# Side-chain swaps in a nanobody directed at SsgA

The target was SsgA, a sporulation and cell division protein from Streptomyces. The site comprised a face of β-strands, bearing both nonpolar and charged side chains, and the loops beside it.

Target sequence: MSPVIEVHARARLITDGPLTRPVPVDLRYDAADDPRTVHITLPDGTDWAFGRDLLERGLRTPIERGAVRVWPCGRTQLIVELHSTDGVEVFQFEIRTLIRFLARTRAQAPATAAPPEGTAEKPPSRTTPRTDRGAQPAHG

Starting nanobody: DVQLQESGGGLVQAGGSLRLSCAASGSWSDFYMVGWWRQAPGKEREFVARIIRQRYTSLADSVKGRFTISIDSAENTLALQMNRLKPEDTAVYYCFAFSGDYYWGQGTQVTVSS

Computed backbone of the complex, before any changes:
Amino acid sequence: MSPVIEVHARARLITDGPLTRPVPVDLRYDAADDPRTVHITLPDGTDWAFGRDLLERGLRTPIERGAVRVWPCGRTQLIVELHSTDGVEVFQFEIRTLIRFLARTRAQAPATAAPPEGTAEKPPSRTTPRTDRGAQPAHG
Amino acid sequence: DVQLQESGGGLVQAGGSLRLSCAASGSWSDFYMVGWWRQAPGKEREFVARIIRQRYTSLADSVKGRFTISIDSAENTLALQMNRLKPEDTAVYYCFAFSGDYYWGQGTQVTVSS
Repeated sequence: MSPVIEVHARARLITDGPLTRPVPVDLRYDAADDPRTVHITLPDGTDWAFGRDLLERGLRTPIERGAVRVWPCGRTQLIVELHSTDGVEVFQFEIRTLIRFLARTRAQAPATAAPPEGTAEKPPSRTTPRTDRGAQPAHG
Repeated sequence: DVQLQESGGGLVQAGGSLRLSCAASGSWSDFYMVGWWRQAPGKEREFVARIIRQRYTSLADSVKGRFTISIDSAENTLALQMNRLKPEDTAVYYCFAFSGDYYWGQGTQVTVSS
């Protein structure tokens, strides 16, 4: 039985204008539950579930799936956007934190055959703001 | 290192218009978030407008319908079109960019006379 990986990270919430606010988040991975899915848990208890492949690809290039978008910024930062009808919540992570987390996830399931295709079944679907908070992505 | 420089400020009568521009030493398309904020005498700095990923635009309620923010990719310019100006729009206006770190300009004065 593989242990649950849990990393207590510090993100920064990007607010209106140039101010940011530090926010503690938990990064979670449970290979026994679903080896293709990772979780980000916010301080209010909100849980975001999305494909591990989404984060891995997002380290190198902007990528979006559903209400979740990932954007590498500068040399050391990764942006995660959570889109709803009320707006966009934007979290900034040190990219090294996510690299180390993902490396640990690979170590927990190293012999698994490559995923059949690049389509993750549940990136943001379990905890999108629309499902828990009645929000859905704003139309631009 | 990114350098930003505002231009286009000045004195204008109430009801008039101004267009502010911001030049950047790098490409505006490389920034995650760009925008404008302002600071009136004796007041806290306040958000005016922003664009996230050249796609998602937000404006402060006090300027909606009067101000427009845009990026001209061909000229590599961030702009703020300000219409129907009011004396309460008088402030120093700053452009900003964010891409892991924040960058901002030195500011340009906008004065709206009644």

All structures and binding changes came from a computational model's assessment of predicted interfaces, and none was measured. Each round altered the baseline, the best design up to that point.

At the start, binder Y32 in CDR1 lay against target W71, C73, I79, E81 and V90. In CDR2, binder R50, R53 and R55 formed salt bridges with target D16, E81 and E64, respectively, while CDR3 met the target through F98 and G100.

## The strand face and its borders

Round 1 combined R55→Y in CDR2 with F98→S in CDR3, and the variant was predicted to bind worse. Binder R55 had paired with target E64, albeit near the like-charged R69, and binder F98 had covered target I14, I79 and Q92. The variant could not be placed reliably. Losing a ring from a largely nonpolar patch was a plausible cost, but the two swaps were not separated.

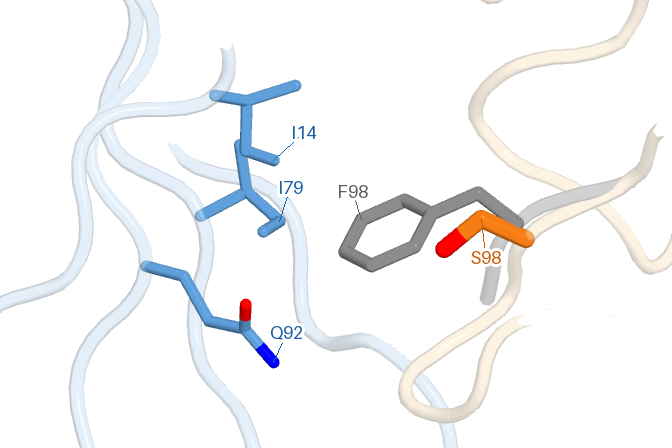
F98→S, with the variant overlaid on the earlier pose, showing the old side chain in gray, the new in orange and target I14, I79 and Q92 in blue. Only one of the repeated predictions is pictured each time, with dashes for its possible hydrogen bonds; a bond that most other predictions lack is treated as absent in the text.

Under S99→R in round 2, the modelled interface became neither stronger nor weaker. The CDR3 serine had only grazed target C73 and G74, whereas arginine rested against C73. Its charge found no partner, and the starting design remained the baseline.

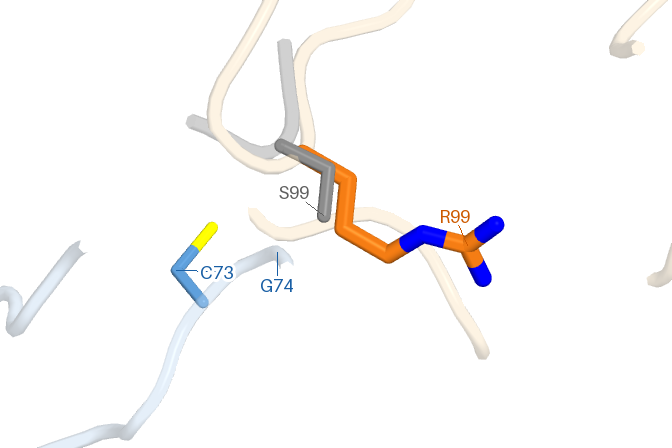
S99→R beside target C73 and G74.

Round 3 paired Y32→E with R53→H, which our model estimated to diminish binding. Both original residues had contacted target W71 and engaged E81, the tyrosine by a hydrogen bond and the arginine by a salt bridge. No dependable pose emerged for the variant. Adding an acid near E81 while withdrawing a positive charge may have been unfavorable.

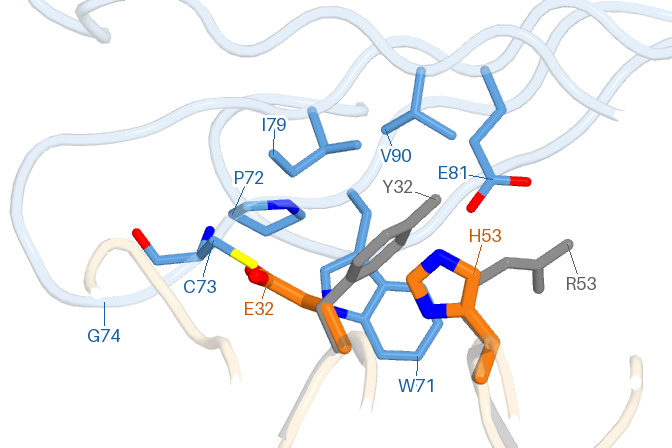
Y32→E and R53→H overlaid on the earlier pose, among target residues including W71, C73, I79, E81 and V90.

Round 4 assessed Y56→E in CDR2, and the predicted verdict was a gain. Tyrosine had leaned on target H83, whereas glutamate formed a salt bridge with target R69. An acid probably suited a spot where binder and target arginines crowded together. Elsewhere, binder W37 reached target D16 and G17, and binder F98 reached T20, while binder F47 left D16 and binder R50 lost its hydrogen bond to the T15 backbone. E56 entered the baseline.

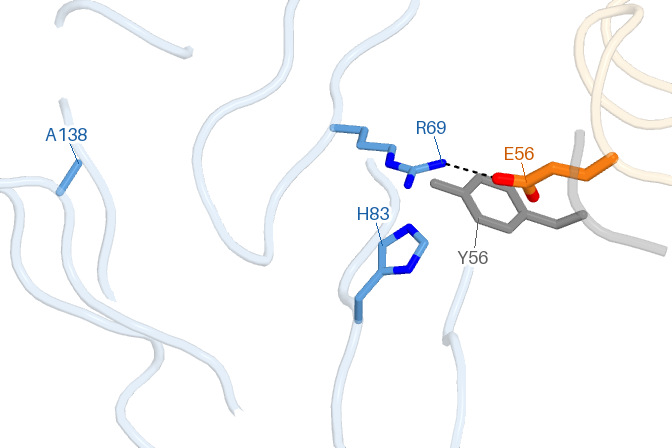
Y56→E with target R69, H83 and A138.

When Y32→E and R55→N were introduced in round 5, predicted binding declined sharply. Binder R55 had no persistent contact in this baseline, but Y32 still lay on target W71, I79 and V90 and hydrogen-bonded to E81. This made the loss of tyrosine the likelier cause, although neither swap was tested alone and the variant's pose was uncertain.

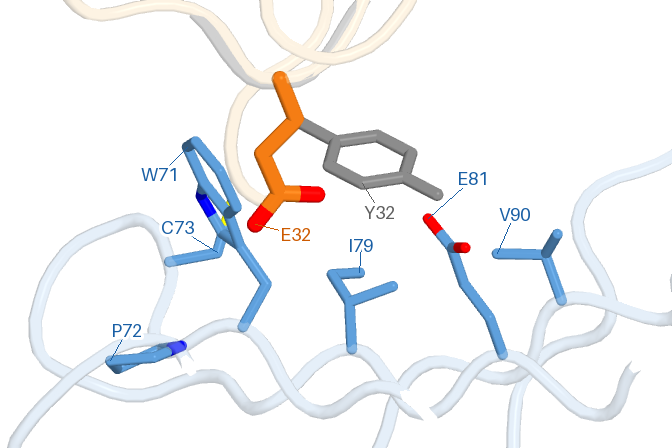
Y32→E overlaid on the earlier pose, with target residues including W71, I79, E81 and V90.

## The target segment from R69 to G74

With the binder carrying S99→F in round 6, its computed affinity rose. Where serine had scarcely reached target C73 and G74, phenylalanine settled on G74, and neighboring binder F98 gained contact with target Q92. Glycine leaves its backbone exposed, which may have offered the ring a flat surface. F99 was retained alongside E56.

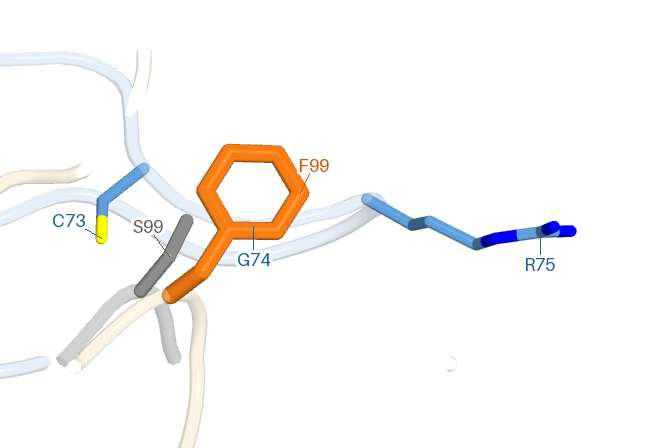
S99→F beside target C73, G74 and R75.

The round 7 variant, Q54→M with E56→P in CDR2, was predicted to bind better. Glutamine had made no lasting contact, whereas M54 lay against target W71 and hydrogen-bonded through its backbone to target R69. Proline gave up the salt bridge to R69 and found no stable partner. Binder R53 lost both its bridge to target E81 and its unfavorable proximity to R69, and binder R55 met target V88.

The loop appeared to have traded charge pairs for packing, perhaps helped by proline's rigidity, but neither swap could be credited alone. Both were carried forward with F99.

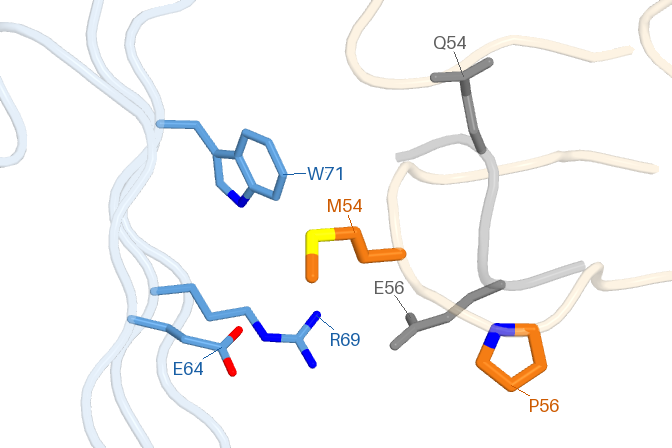
Q54→M and E56→P near target E64, R69 and W71, with the earlier binder overlaid on the new pose.

Under R53→Y and M54→I in round 8, the modelled interface became weaker. Tyrosine preserved the contact with target W71 and made a backbone hydrogen bond to target R69. Isoleucine, however, merely brushed R69, keeping neither methionine's hydrogen bond nor its hold on W71, and binder Y102 lost target T20. The shorter, branched side chain may have fitted poorly, though Y53 could also have contributed. The pair was discarded.

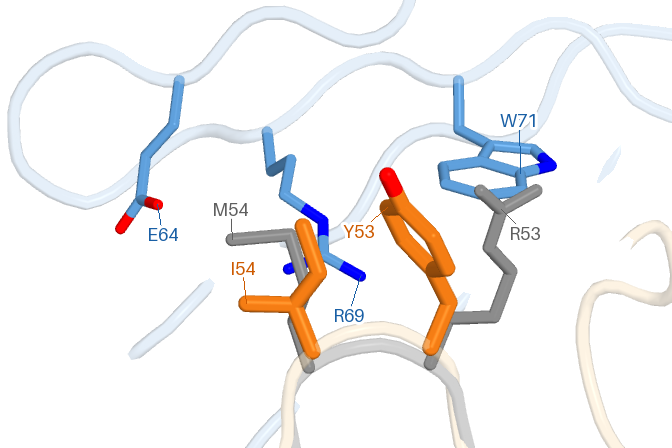
R53→Y and M54→I with target E64, R69 and W71.

## The target loop from I14 to T20

For Y102→R in round 9, our model estimated greatly diminished binding. In the baseline, this CDR3 tyrosine lay along target P18, L19 and T20 and hydrogen-bonded to the G17 backbone. Arginine retained only L19, suggesting that a flexible, charged chain could not replace the ring's broad surface. The baseline kept Y102.

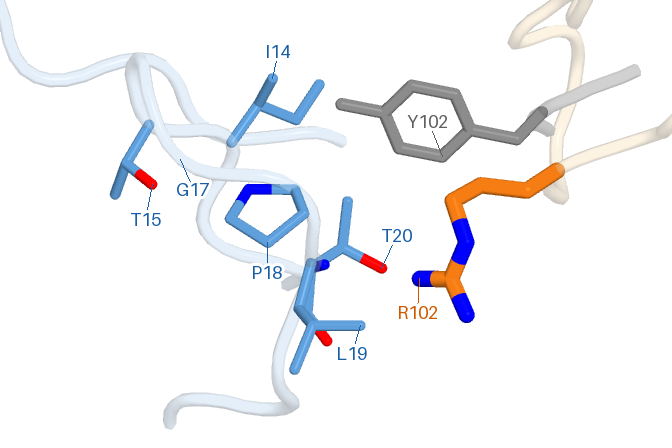
Y102→R beside target I14, T15, G17, P18, L19 and T20.

Round 10 assessed S58→K in CDR2, and the computed verdict was a loss. Serine had been without a regular partner, whereas lysine met target D16 in a salt bridge. Binder D101 also paired with target R12, and binder Y102 bonded to the target T15 backbone, but binder M54 left W71. That lost packing may have outweighed the polar gains, though the contacts did not clearly explain the result. The swap was dropped.

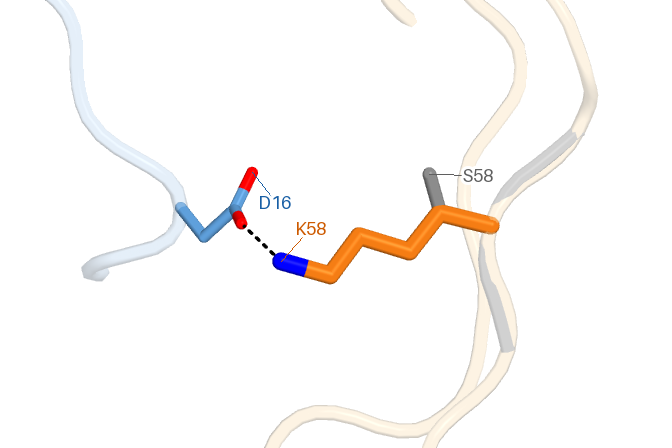
S58→K near target D16, with the earlier binder overlaid on the new pose.

## The CDR3 surface

When G100→N was introduced in round 11, predicted binding declined steeply. The backbone hydrogen bond to target Q92 survived and asparagine added contact with target Q77, so the contacts did not account for the loss. Glycine may have allowed a backbone shape or close approach that was costly for asparagine, and it stayed in the baseline.

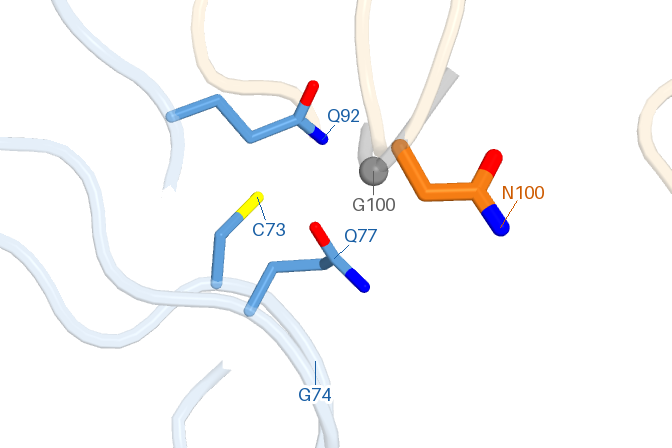
G100→N among target C73, G74, Q77 and Q92.

With the binder carrying F99→W in round 12, its expected affinity held steady. Phenylalanine by then covered target C73 and G74, and tryptophan extended this to P72. The smaller ring apparently supplied most of what the patch rewarded, and F99 remained.

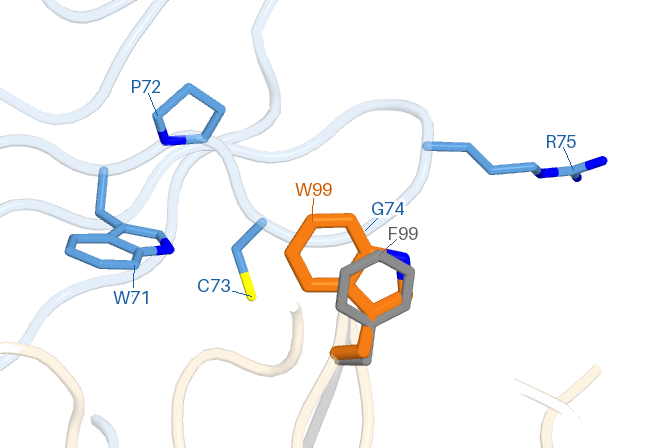
F99→W along target W71, P72, C73, G74 and R75.

The Y102→D variant of round 13 was predicted to bind far worse. Aspartate sustained none of tyrosine's contacts with target G17 to T20. Binder M54 lost target W71 and binder F98 exchanged T20 for I79, while binder R50 gained packing against D16. The acid was probably too short and too polar to lie along the loop, and it was not kept.

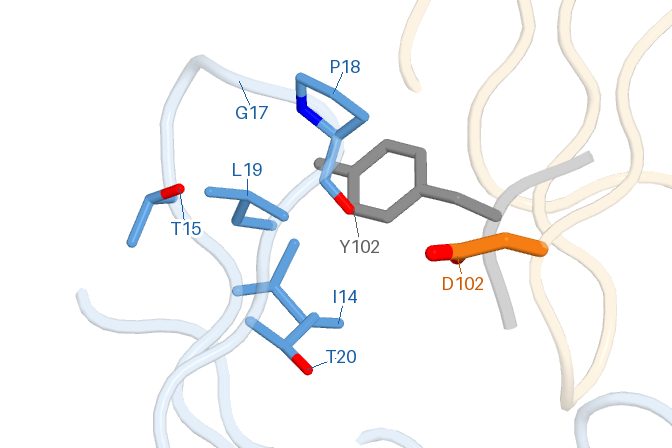
Y102→D with target I14, T15 and G17 to T20.

Under Y102→N in round 14, the modelled interface became much weaker. Asparagine touched target P18 and hydrogen-bonded to its backbone, but lacked tyrosine's reach to L19 and T20. Binder F98 also lost T20, and new packing of binder R50, M54 and F96 on target D16, R69 and P18, respectively, did not compensate. Together with the arginine and aspartate variants, this implied that the loop favored broad aromatic coverage over a hydrogen bond from a small residue. Y102 again stayed.

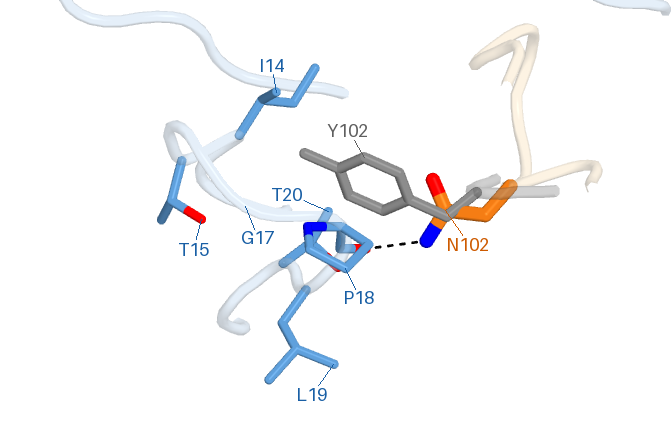
Y102→N beside target I14, T15 and G17 to T20.

For F99→N in round 15, our model estimated a large drop in binding. Asparagine kept contact with target C73 but replaced the ring's packing on G74 with a hydrogen bond to that backbone, and binder Y102 lost target T20. Since serine and arginine had also fallen short of phenylalanine while tryptophan matched it, the position appeared to prefer a ring. The swap was rejected.

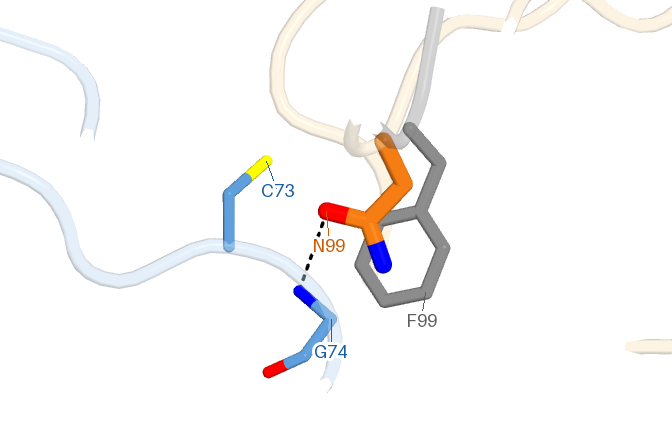
F99→N beside target C73 and G74.

## The whole interface

The best design was that of round 7, which differed from the start by Q54→M, Y56→P and S99→F. It was predicted to bind far better than the starting nanobody, with moderate confidence in the modelled interface.

Final nanobody: DVQLQESGGGLVQAGGSLRLSCAASGSWSDFYMVGWWRQAPGKEREFVARIIRMRPTSLADSVKGRFTISIDSAENTLALQMNRLKPEDTAVYYCFAFFGDYYWGQGTQVTVSS

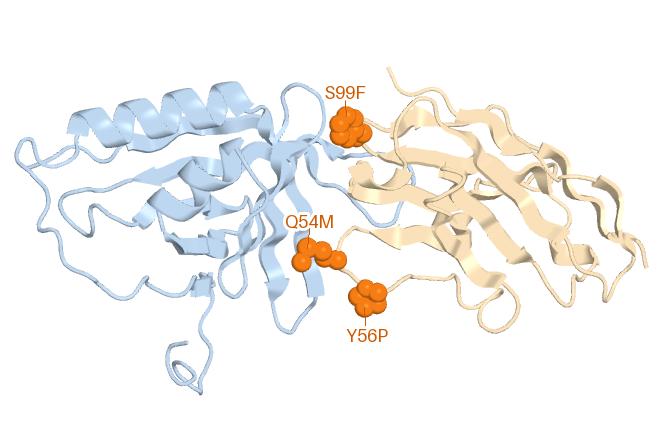
The final complex, with SsgA in pale blue, the nanobody in pale orange and the side chains that differ from the start as orange spheres.

The predictions favored a binder that spread aromatic side chains across the site. Binder Y32 covered the strand face and bonded to target E81, and F98 lay on target I14, T20 and Q92, though both were changed only in paired swaps. Single swaps gave firmer support for phenylalanine or tryptophan at position 99, over target C73 and G74, for glycine at 100, and for tyrosine at 102, along target G17 to T20. In CDR2, the favored combination was methionine at 54, against target W71, with proline at 56, while the unaltered R50 paired with target D16.

The predictions argued against small polar residues at 99 or 102, either charge at 102, lysine at 58, the Y53 and I54 pair, and combinations that removed the ring at 32 or 98. An added salt bridge was favored at target R69 but proved dispensable, and new polar contacts generally did not make up for lost packing on target W71, G74 or the P18 to T20 stretch.